# Mutating a minibinder against a Lichtheimiaceae GST C-terminal domain-containing protein

The target, a GST C-terminal domain-containing protein from Lichtheimiaceae (possibly one domain of it): MTNQDTLVNLSHLKLYYFKFNEEISKVYIGRGENLKLFIVDTGIPHEYHQYNWDEWVKIRGDWINNRGYTPGALPAIETADGKLFGLTVPTLRFLSKNLKKYYGNNAIDEHWVDMISDLANDWYADFDPSVWPGDYLPRDVYLEKKRPKHIERLDRFYAAKEGPYALGTEISFADFQVYHMIKEDKMIVLPPHLDAFVRAFEARPNIKKYMEEKKNI

The starting minibinder, 91 residues long: MTVAEFLAQPEVRRLMRRIARIVEEIQRLQREGPGHAARVERLKRRARRLARRLIDGLAEVAAPQDYTRDDEIAVLNSLPFFTELVRVQRQ

In silico complex, binder last:
């Protein structure tokens, strides 16, 4: 029995996501940023391929039919050996396991990370229908009834550890999800532990460099 | 049917024009100041309802299963009124 089908080559990554027009990009970051920030922090060399819808539809068909890409969605990554992985959080977790980083050191840590990851997804699930046309969560209901609960709970989780990250002194993949939500929801005022987290996250060398490069574009 | 064929249908073109006109009216009222808050909220509700009809129709022709918010934004990204509709809804 060979493990060749379970081995991946992480020497280089391709990240695939949408390219939104300039005006939409001012008001929407999108879930590709979760993986982008993660890959940036790891220092793994990577390419970022962005498509409009017409380009993606053609690629999606080929990936599903000929490359075994079951998710049929973006963001996705491609490892150096040509394997495709999709869906944001499973891919973050997969990379963390393969790097033996970003997921703590034991099953108890992993459970903590997974709880934060699910809470970040719950926040996204309420946020998203509040900002896009055609959805049925009124903006005022979200801001008054939903968002404060998400923020207060996450700050409590961050307070439960030494800090500044959700696990304590070591970053995990769930921190990238929380950071993305803070930026996606344009949070300016945060409770103390989330505020300390954001400052520490943005001070990470590769993240800081990336943020400086985005600011100049 | 393609997305382009769907968008070219007369009924869909009328729907898009109605949405665009509501967005323009919201923007005009907001430039006049906060004295129109109740009317702006009614217009936002109307625009959301009409946008839902458009979005549901696009979903039927653009993407099968696993159509995500990101897919939807990528499809809607090229529509001339979409950015402004997003902006006025978020205010």
């Amino acid at each position: 029995m060979t493990n060749q089908d379970t081995l991946v080559n992480l020497s280089h990554l391709k990240l695939y996501y949408f390219k939104f027009n300039e005006e939409i990009s001012k008001v929407y970051i999108g879930r590709g940023e979760n993986l982008k920030l993660f890959i940036v922090d790891t220092g793994i060399p990577h390419e970022y391929h962005q498509y409009n819808w017409d380009e993606w539809v053609k690629i999606r068909g080929d990936w599903i039919n000929n490359r075994g890409y079951t998710p049929g969605a973006l963001p996705a990554i491609e490892t150096a050996d040509g394997k495709l992985f999709g869906l944001t959080v499973p891919t973050l977790r997969f990379l963390s396991k393969n790097l033996k980083k970003y997921y703590g050191n034991n099953a108890i840590d992993e459970h903590w990370v997974d709880m934060i990851s699910d809470l970040a997804n719950d926040w996204y699930a309420d946020f998203d229908p509040s900002v896009w046309p055609g959805d049925y969560l009124p903006r005022d209901v979200y801001l008054e009834k939903k968002r404060p609960k998400h923020i207060e709970r996450l700050d409590r989780f961050y307070a439960a550890k030494e800090g500044p990250y959700a696990l304590g002194t070591e970053i995990s993949f769930a921190d990238f999800q929380v950071y993305h939500m803070i930026k996606e929801d344009k949070m300016i005022v945060l409770p103390p532990h989330l505020d300390a987290f954001v400052r520490a996250f943005e001070a990470r060398p590769n993240i800081k460099k990336y943020m400086e490069e985005k600011k100049n574009i | 049917m393609t997305v382009a064929e769907f968008l070219a249908q007369p009924e869909v073109r009328r729907l898009m024009r109605r949405i665009a006109r509501i967005v323009e009216e919201i923007q005009r009222l907001q430039r006049e100041g906060p004295g129109h808050a109740a009317r702006v909220e009614r217009l936002k509700r109307r625009a959301r309802r009409l946008a839902r009809r458009l979005i549901d129709g696009l979903a039927e022709v653009a993407a099968p299963q696993d159509y995500t918010r990101d897919d939807e934004i990528a499809v809607l990204n090229s529509l001339p009124f979409f950015t402004e509709l997003v902006r006025v809804q978020r205010q």

The site mixes aromatic surfaces with charged side chains. Binder helix 4 lies against target F18, F20, Y28, W53 and W132, and makes salt bridges to target R31 and D128. Helix 5 covers target E23, I24 and V27, and joins helix 3 around the target's W132–Y136 loop.

All structures and binding outcomes here are computed, not measured. Mutations are always in the binder, and each mutant is built on and compared with the baseline, the best design so far.

## 1. D71L+V75Y

Modeling suggests that D71L+V75Y loosens binding. Both original residues rest against target W53. The mutant cannot be placed reliably on the target, so there are no new contacts to explain the loss, and the starting design remains the baseline.

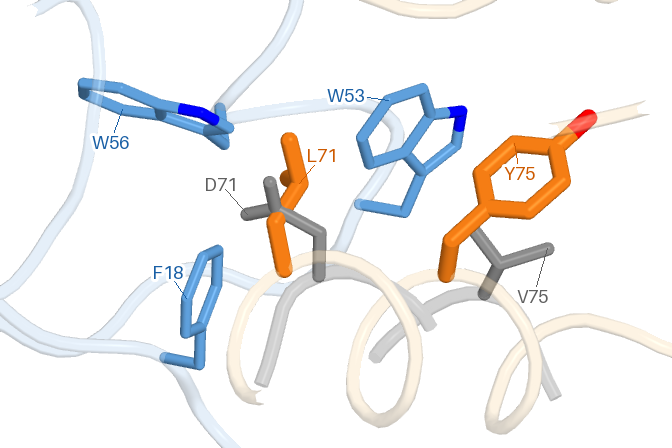
D71L+V75Y, with old side chains in gray, new ones in orange, and target F18, W53 and W56 in blue. Throughout, dashed lines are the polar contacts of just the one model drawn; a bond that most other predictions lack is treated as absent in the text.

## 2. T83M+R87N

The verdict on T83M+R87N is reduced predicted binding. Binder T83 touches target E23 and I24, while binder R87 pairs with that same glutamate. Removing the positive charge may be costly, but the mutant's position is too uncertain to tell.

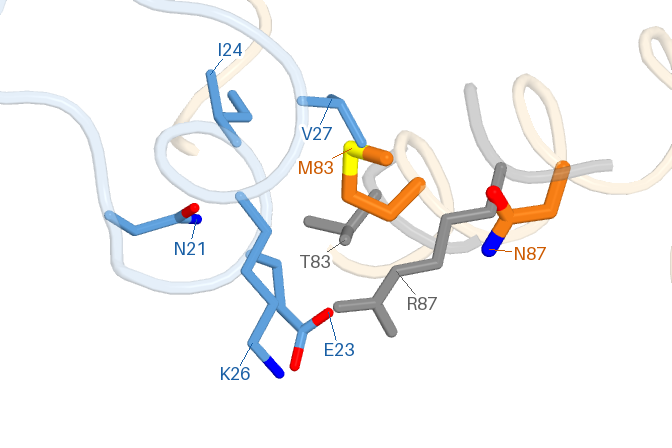
T83M+R87N beside target N21, E23, I24, K26 and V27.

## 3. R48H+L85F

Relative to the baseline, R48H+L85F greatly strengthens the predicted association. Binder R48 only grazes the target loop, whereas the histidine lies against target P133 and Y136 and hydrogen-bonds to the G134 backbone. Binder F85 keeps the leucine's contact with target P133. Elsewhere, binder E41 reaches target Y136 and binder V3 meets target W53. A closer fit to the loop may explain the gain, though neither mutation is isolated. Both carry forward.

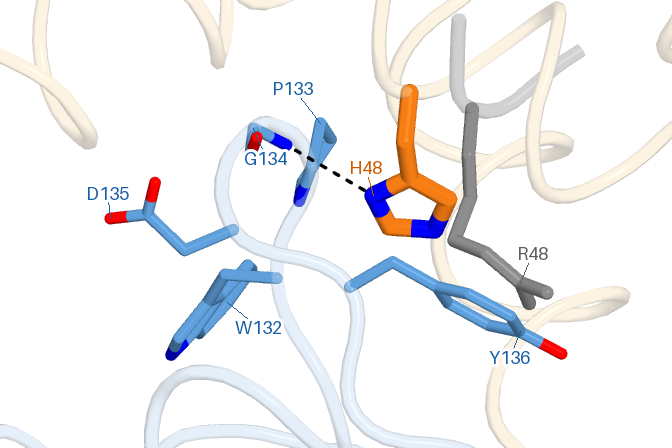
R48H beside target residues W132 to Y136.

## 4. D66N+T83R

D66N+T83R is predicted to be beneficial. Binder position 66, in a loop, only skims the surface near target P71 with either side chain. Binder R83 keeps the contact with target E23 and adds target N21, so a long, positive side chain plausibly suits this polar, acidic spot. Both mutations join the baseline.

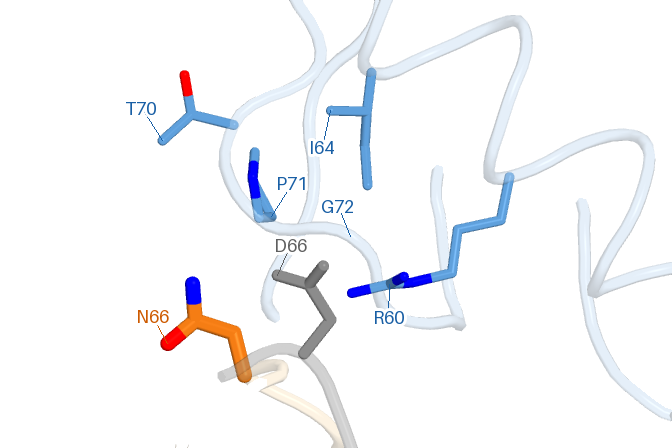
D66N near target R60, I64, T70, P71 and G72.

## 5. A51L+D71T

The modeled complex suggests that A51L+D71T loosens binding. Binder D71 touches target F18, W53 and A73 and hydrogen-bonds to target W56. Of these contacts, the branched threonine keeps only W53. Binder L51 meets target P133 as alanine does, which makes position 71 the likelier cause.

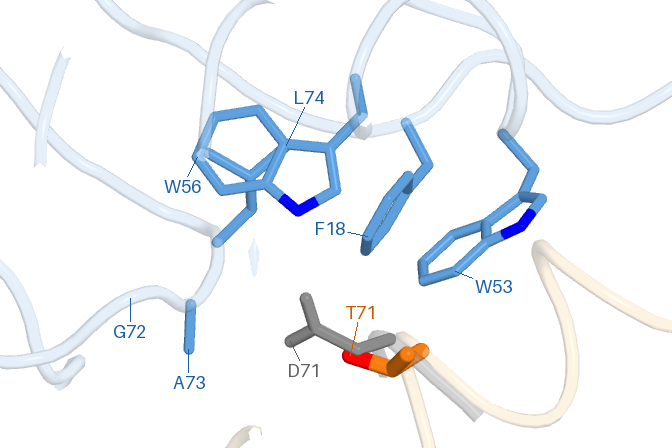
D71T among target F18, W53, W56 and A73.

## 6. R52L+R69M

For R52L+R69M, the computed verdict is reduced binding. Methionine stays against target D128 but cannot replace the arginine's salt bridge, and binder position 52 trades target P133 and Y136 for G134 and D135. Taking two positive charges away from a region with two aspartates may be the problem.

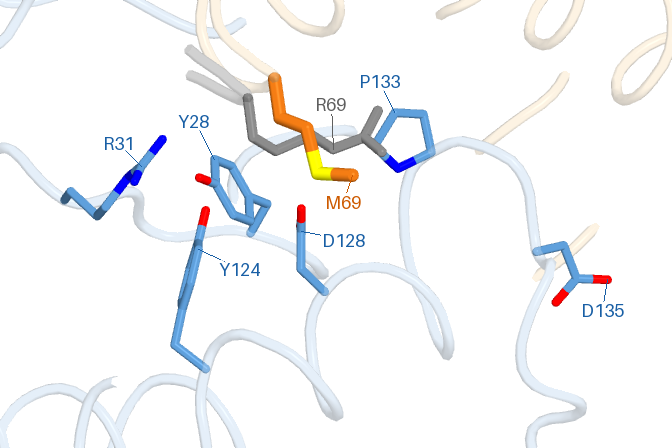
R69M with target Y28, R31, D128 and P133.

## 7. H48R+D70E

H48R+D70E leaves the predicted association about the same. Binder R48 exchanges contacts with target P133 and Y136 for a salt bridge to target D135. Binder E70 preserves the salt bridge to target R31 and the hydrogen bond to target Y28, but loses the one to target Y17. Gain and loss may cancel, and the pair is not kept.

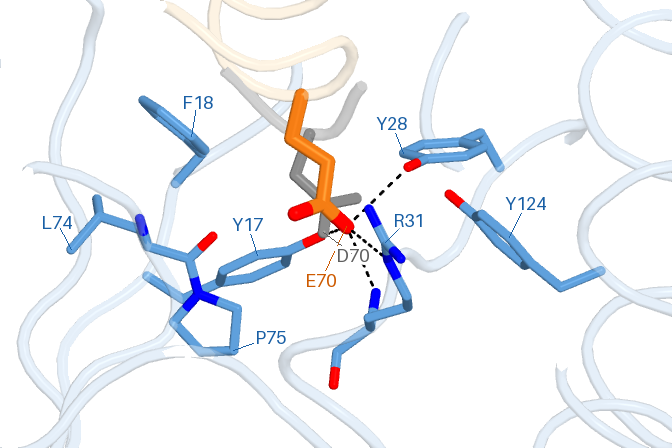
D70E among target Y17, F18, Y28 and R31.

## 8. H48R+N77D+F85L

H48R+N77D+F85L comes out as beneficial in the prediction. Binder R48 pairs with target D135 while still touching target P133, a contact that binder L85 also keeps. Binder D77 retains the asparagine's hydrogen bonds to the side chain and backbone of target N21, and now packs against that residue too. A carboxylate may accept those bonds more strongly than an amide.

All three carry forward. Positions 48 and 85 are back to their starting residues, so the pair that helped in mutant 3 is dispensable in this background.

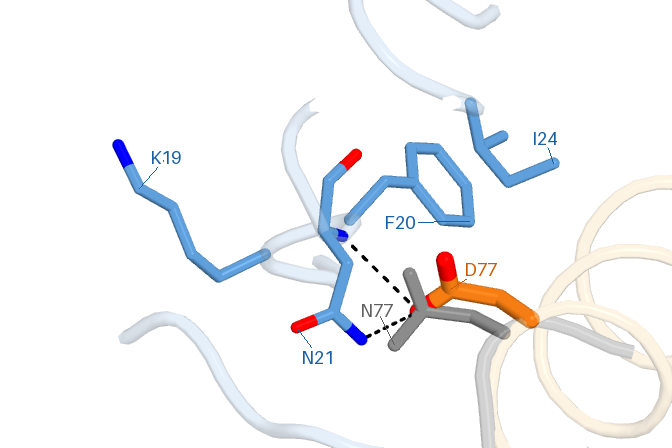
N77D beside target K19, F20, N21 and I24.

## 9. T68V+I73L

The model suggests that T68V+I73L loosens binding sharply. Binder V68 still touches target A73, and binder L73 keeps target F20, Y28 and W132 while adding I24. These contacts do not explain so large a loss. The aromatic pocket may prefer isoleucine's shape, or the binder loop may need the threonine hydroxyl.

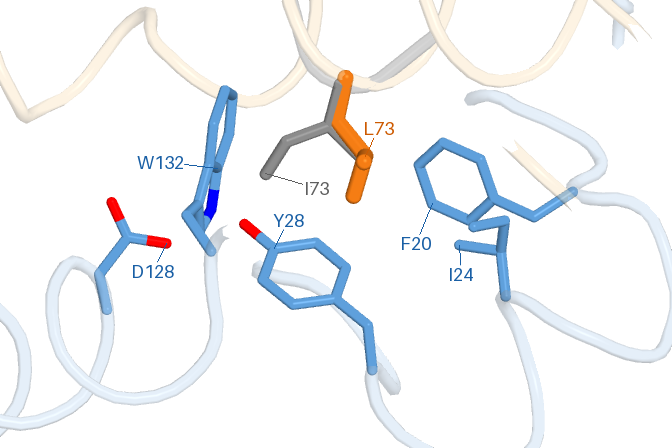
I73L among target F20, I24, Y28 and W132.

## 10. D71M+V75L

The verdict on D71M+V75L is greatly reduced predicted binding. Methionine keeps the aspartate's neighbors and adds target R60, and leucine stays on target W53. However, binder V3 loses that tryptophan and binder R48 loses its salt bridge. The larger side chains may push the binder out of its seat.

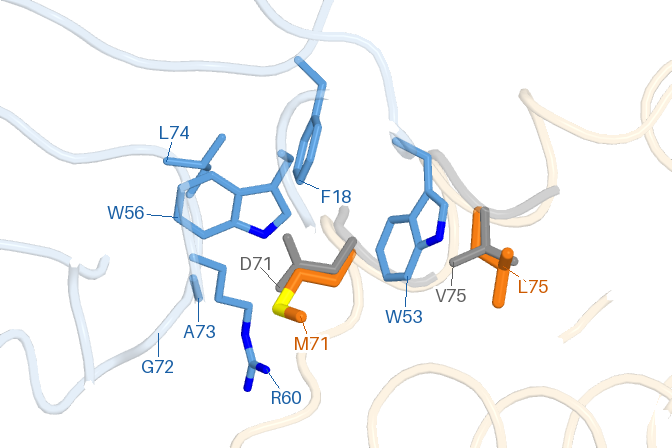
D71M+V75L beside target F18, W53, R60 and A73.

## 11. R69F+V75Y

Against the baseline, R69F+V75Y severely weakens the modeled association. Phenylalanine touches target D128 without the salt bridge. Tyrosine remains on target W53, but binder V3 and A74 both lose that ring. Lost charge pairing and crowding are plausible causes, consistent with mutants 6 and 10, respectively.

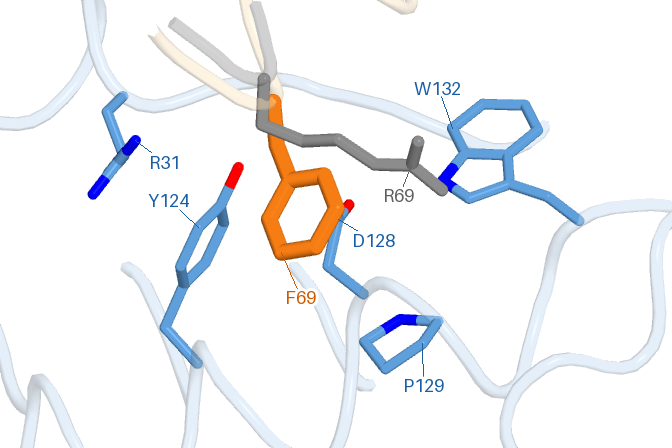
R69F near target R31, Y124, D128 and W132.

## 12. D77L+E84N

D77L+E84N is computed to be detrimental. Leucine reaches target Y28 and W132 but gives up the hydrogen bonds to target N21. E84N removes a negative charge near target E23, which should ease repulsion, so the lost hydrogen bonds are the more likely explanation.

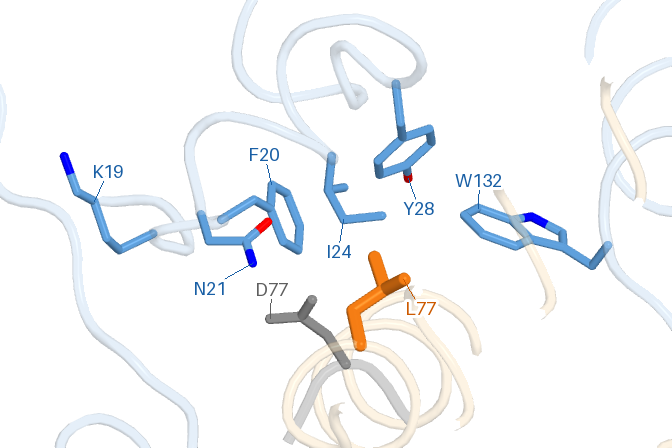
D77L with target F20, N21, I24, Y28 and W132.

## 13. R48K+I73T

The modeled complex points to looser binding for R48K+I73T. Lysine only brushes target P133 and G134 and, despite its charge, makes no salt bridge to target D135. Threonine keeps the isoleucine's aromatic neighbors but offers them a smaller, more polar surface. Either change could account for the loss.

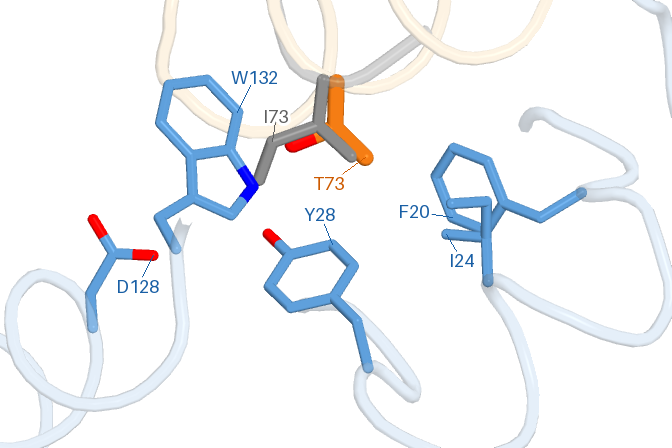
I73T among target F20, I24, Y28 and W132.

## 14. Y67R+S78A+L85R

For Y67R+S78A+L85R, the prediction is greatly reduced binding. In the baseline, binder Y67 lies against target W53 and hydrogen-bonds to target R60, binder L85 covers target P133, and binder S78 makes little contact. The arginines would put charge beside a like charge and a nonpolar ring, though this is conjecture because the mutant yields no trustworthy complex.

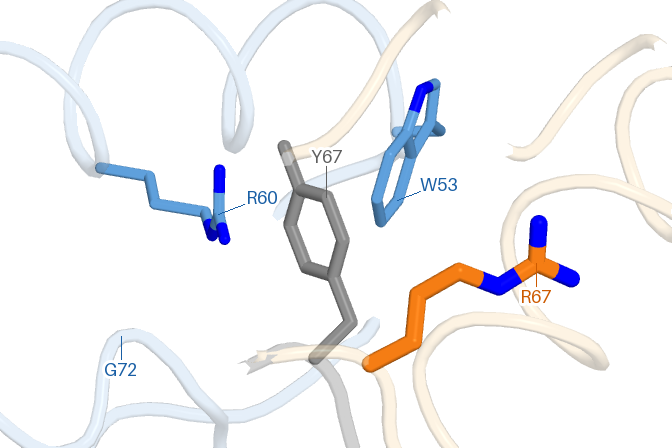
Y67R near target W53, R60 and G72.

## 15. E72L+D77S

E72L+D77S does not appreciably alter the predicted association. Binder position 72 makes no lasting target contact with either residue. Serine packs less extensively than aspartate but keeps the hydrogen bonds to target N21, suggesting that these matter more than the charge. The baseline stays as it is.

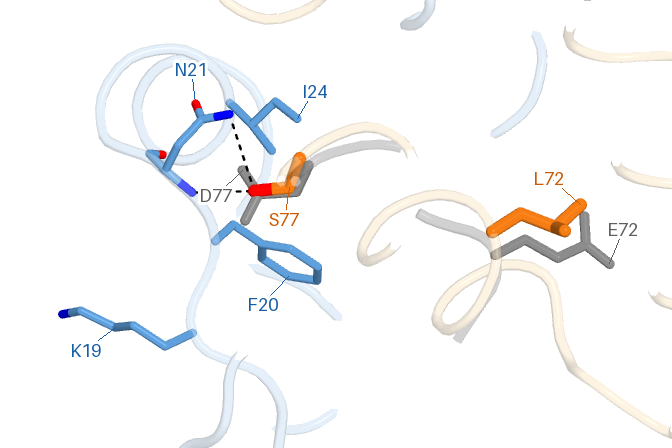
E72L+D77S with target K19, F20, N21 and I24.

## 16. Y67Q+D77S+R83K

Y67Q+D77S+R83K is predicted to be strongly detrimental. Glutamine loses the tyrosine's hold on target W53 and R60, and lysine touches target E23 without the arginine's salt bridge. Serine again bonds to target N21 and is tolerated in mutant 15, so suspicion falls on the other two mutations.

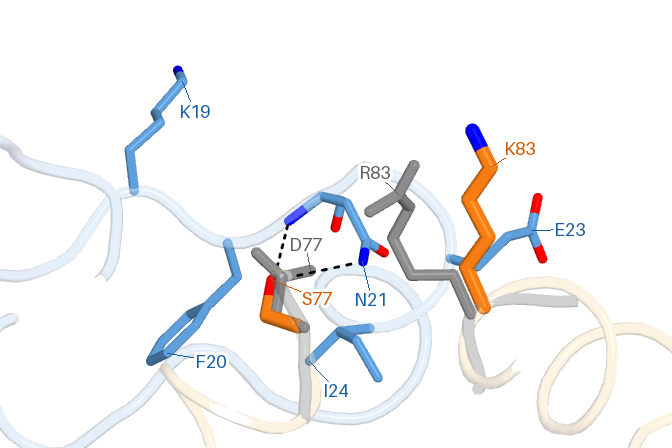
D77S+R83K beside target F20, N21, E23 and I24.

## 17. A51F+D56V

Modeling suggests that A51F+D56V loosens binding. Valine loses the aspartate's packing and hydrogen bond with target Y136. Phenylalanine touches only target P133, as alanine does, while binder R48 loses its salt bridge to target D135. The polar contacts along this loop seem to suffer, whether from the missing aspartate or the added bulk.

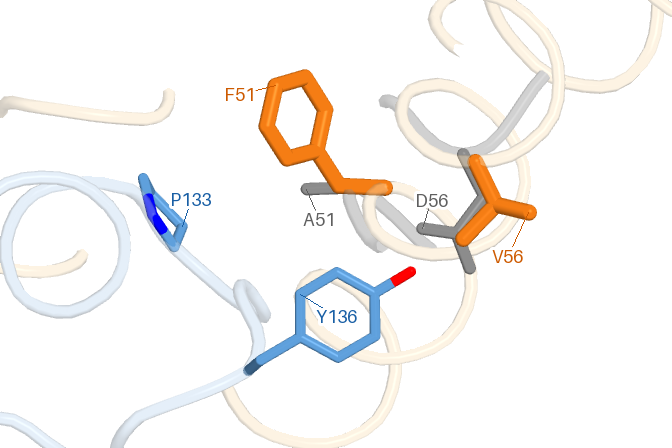
A51F+D56V beside target P133 and Y136.

## The final design and what the target wants

The best design is mutant 8: MTVAEFLAQPEVRRLMRRIARIVEEIQRLQREGPGHAARVERLKRRARRLARRLIDGLAEVAAPQNYTRDDEIAVLDSLPFFRELVRVQRQ

It differs from the start by D66N+N77D+T83R and is predicted to bind far better, with a confidently modeled interface.

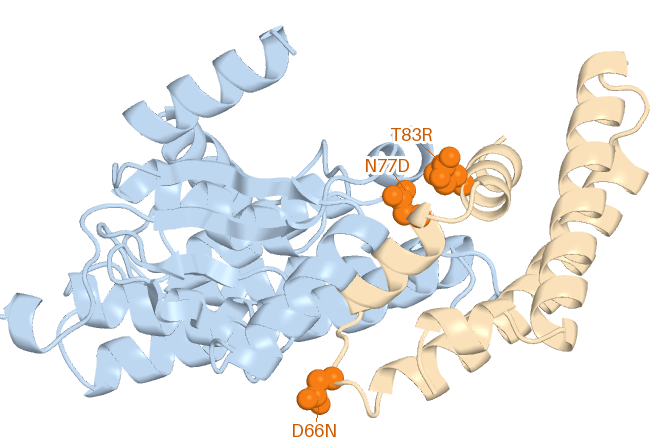
The final complex, with the target in pale blue, the binder in pale orange and the side chains that differ from the start as orange spheres.

Because the mutations come in groups, preferences at single positions are inferences. The predictions favor a closely fitted nonpolar core: binder I73 among target F20, Y28 and W132, and compact A74 and V75 against target W53. Binder Y67 adds an aromatic ring that spans target W53 and R60, while binder A51, F82, L85 and V86 surround target P133.

Around that core, they favor matched polar partners. Arginines at binder positions 48, 69 and 83 pair with target D135, D128 and E23, respectively, although histidine also serves at 48. An acid at binder position 70 meets target R31 and Y28, binder D56 bonds to target Y136, and binder D71 fits beside target F18 and W53. Binder position 77 suits a small hydrogen-bonding residue, such as aspartate or serine, facing target N21.

The predictions argue against adding bulk at binder positions 51 and 75, replacing the polar anchors with hydrophobic residues, or assuming that leucine can stand in for isoleucine, or lysine for arginine.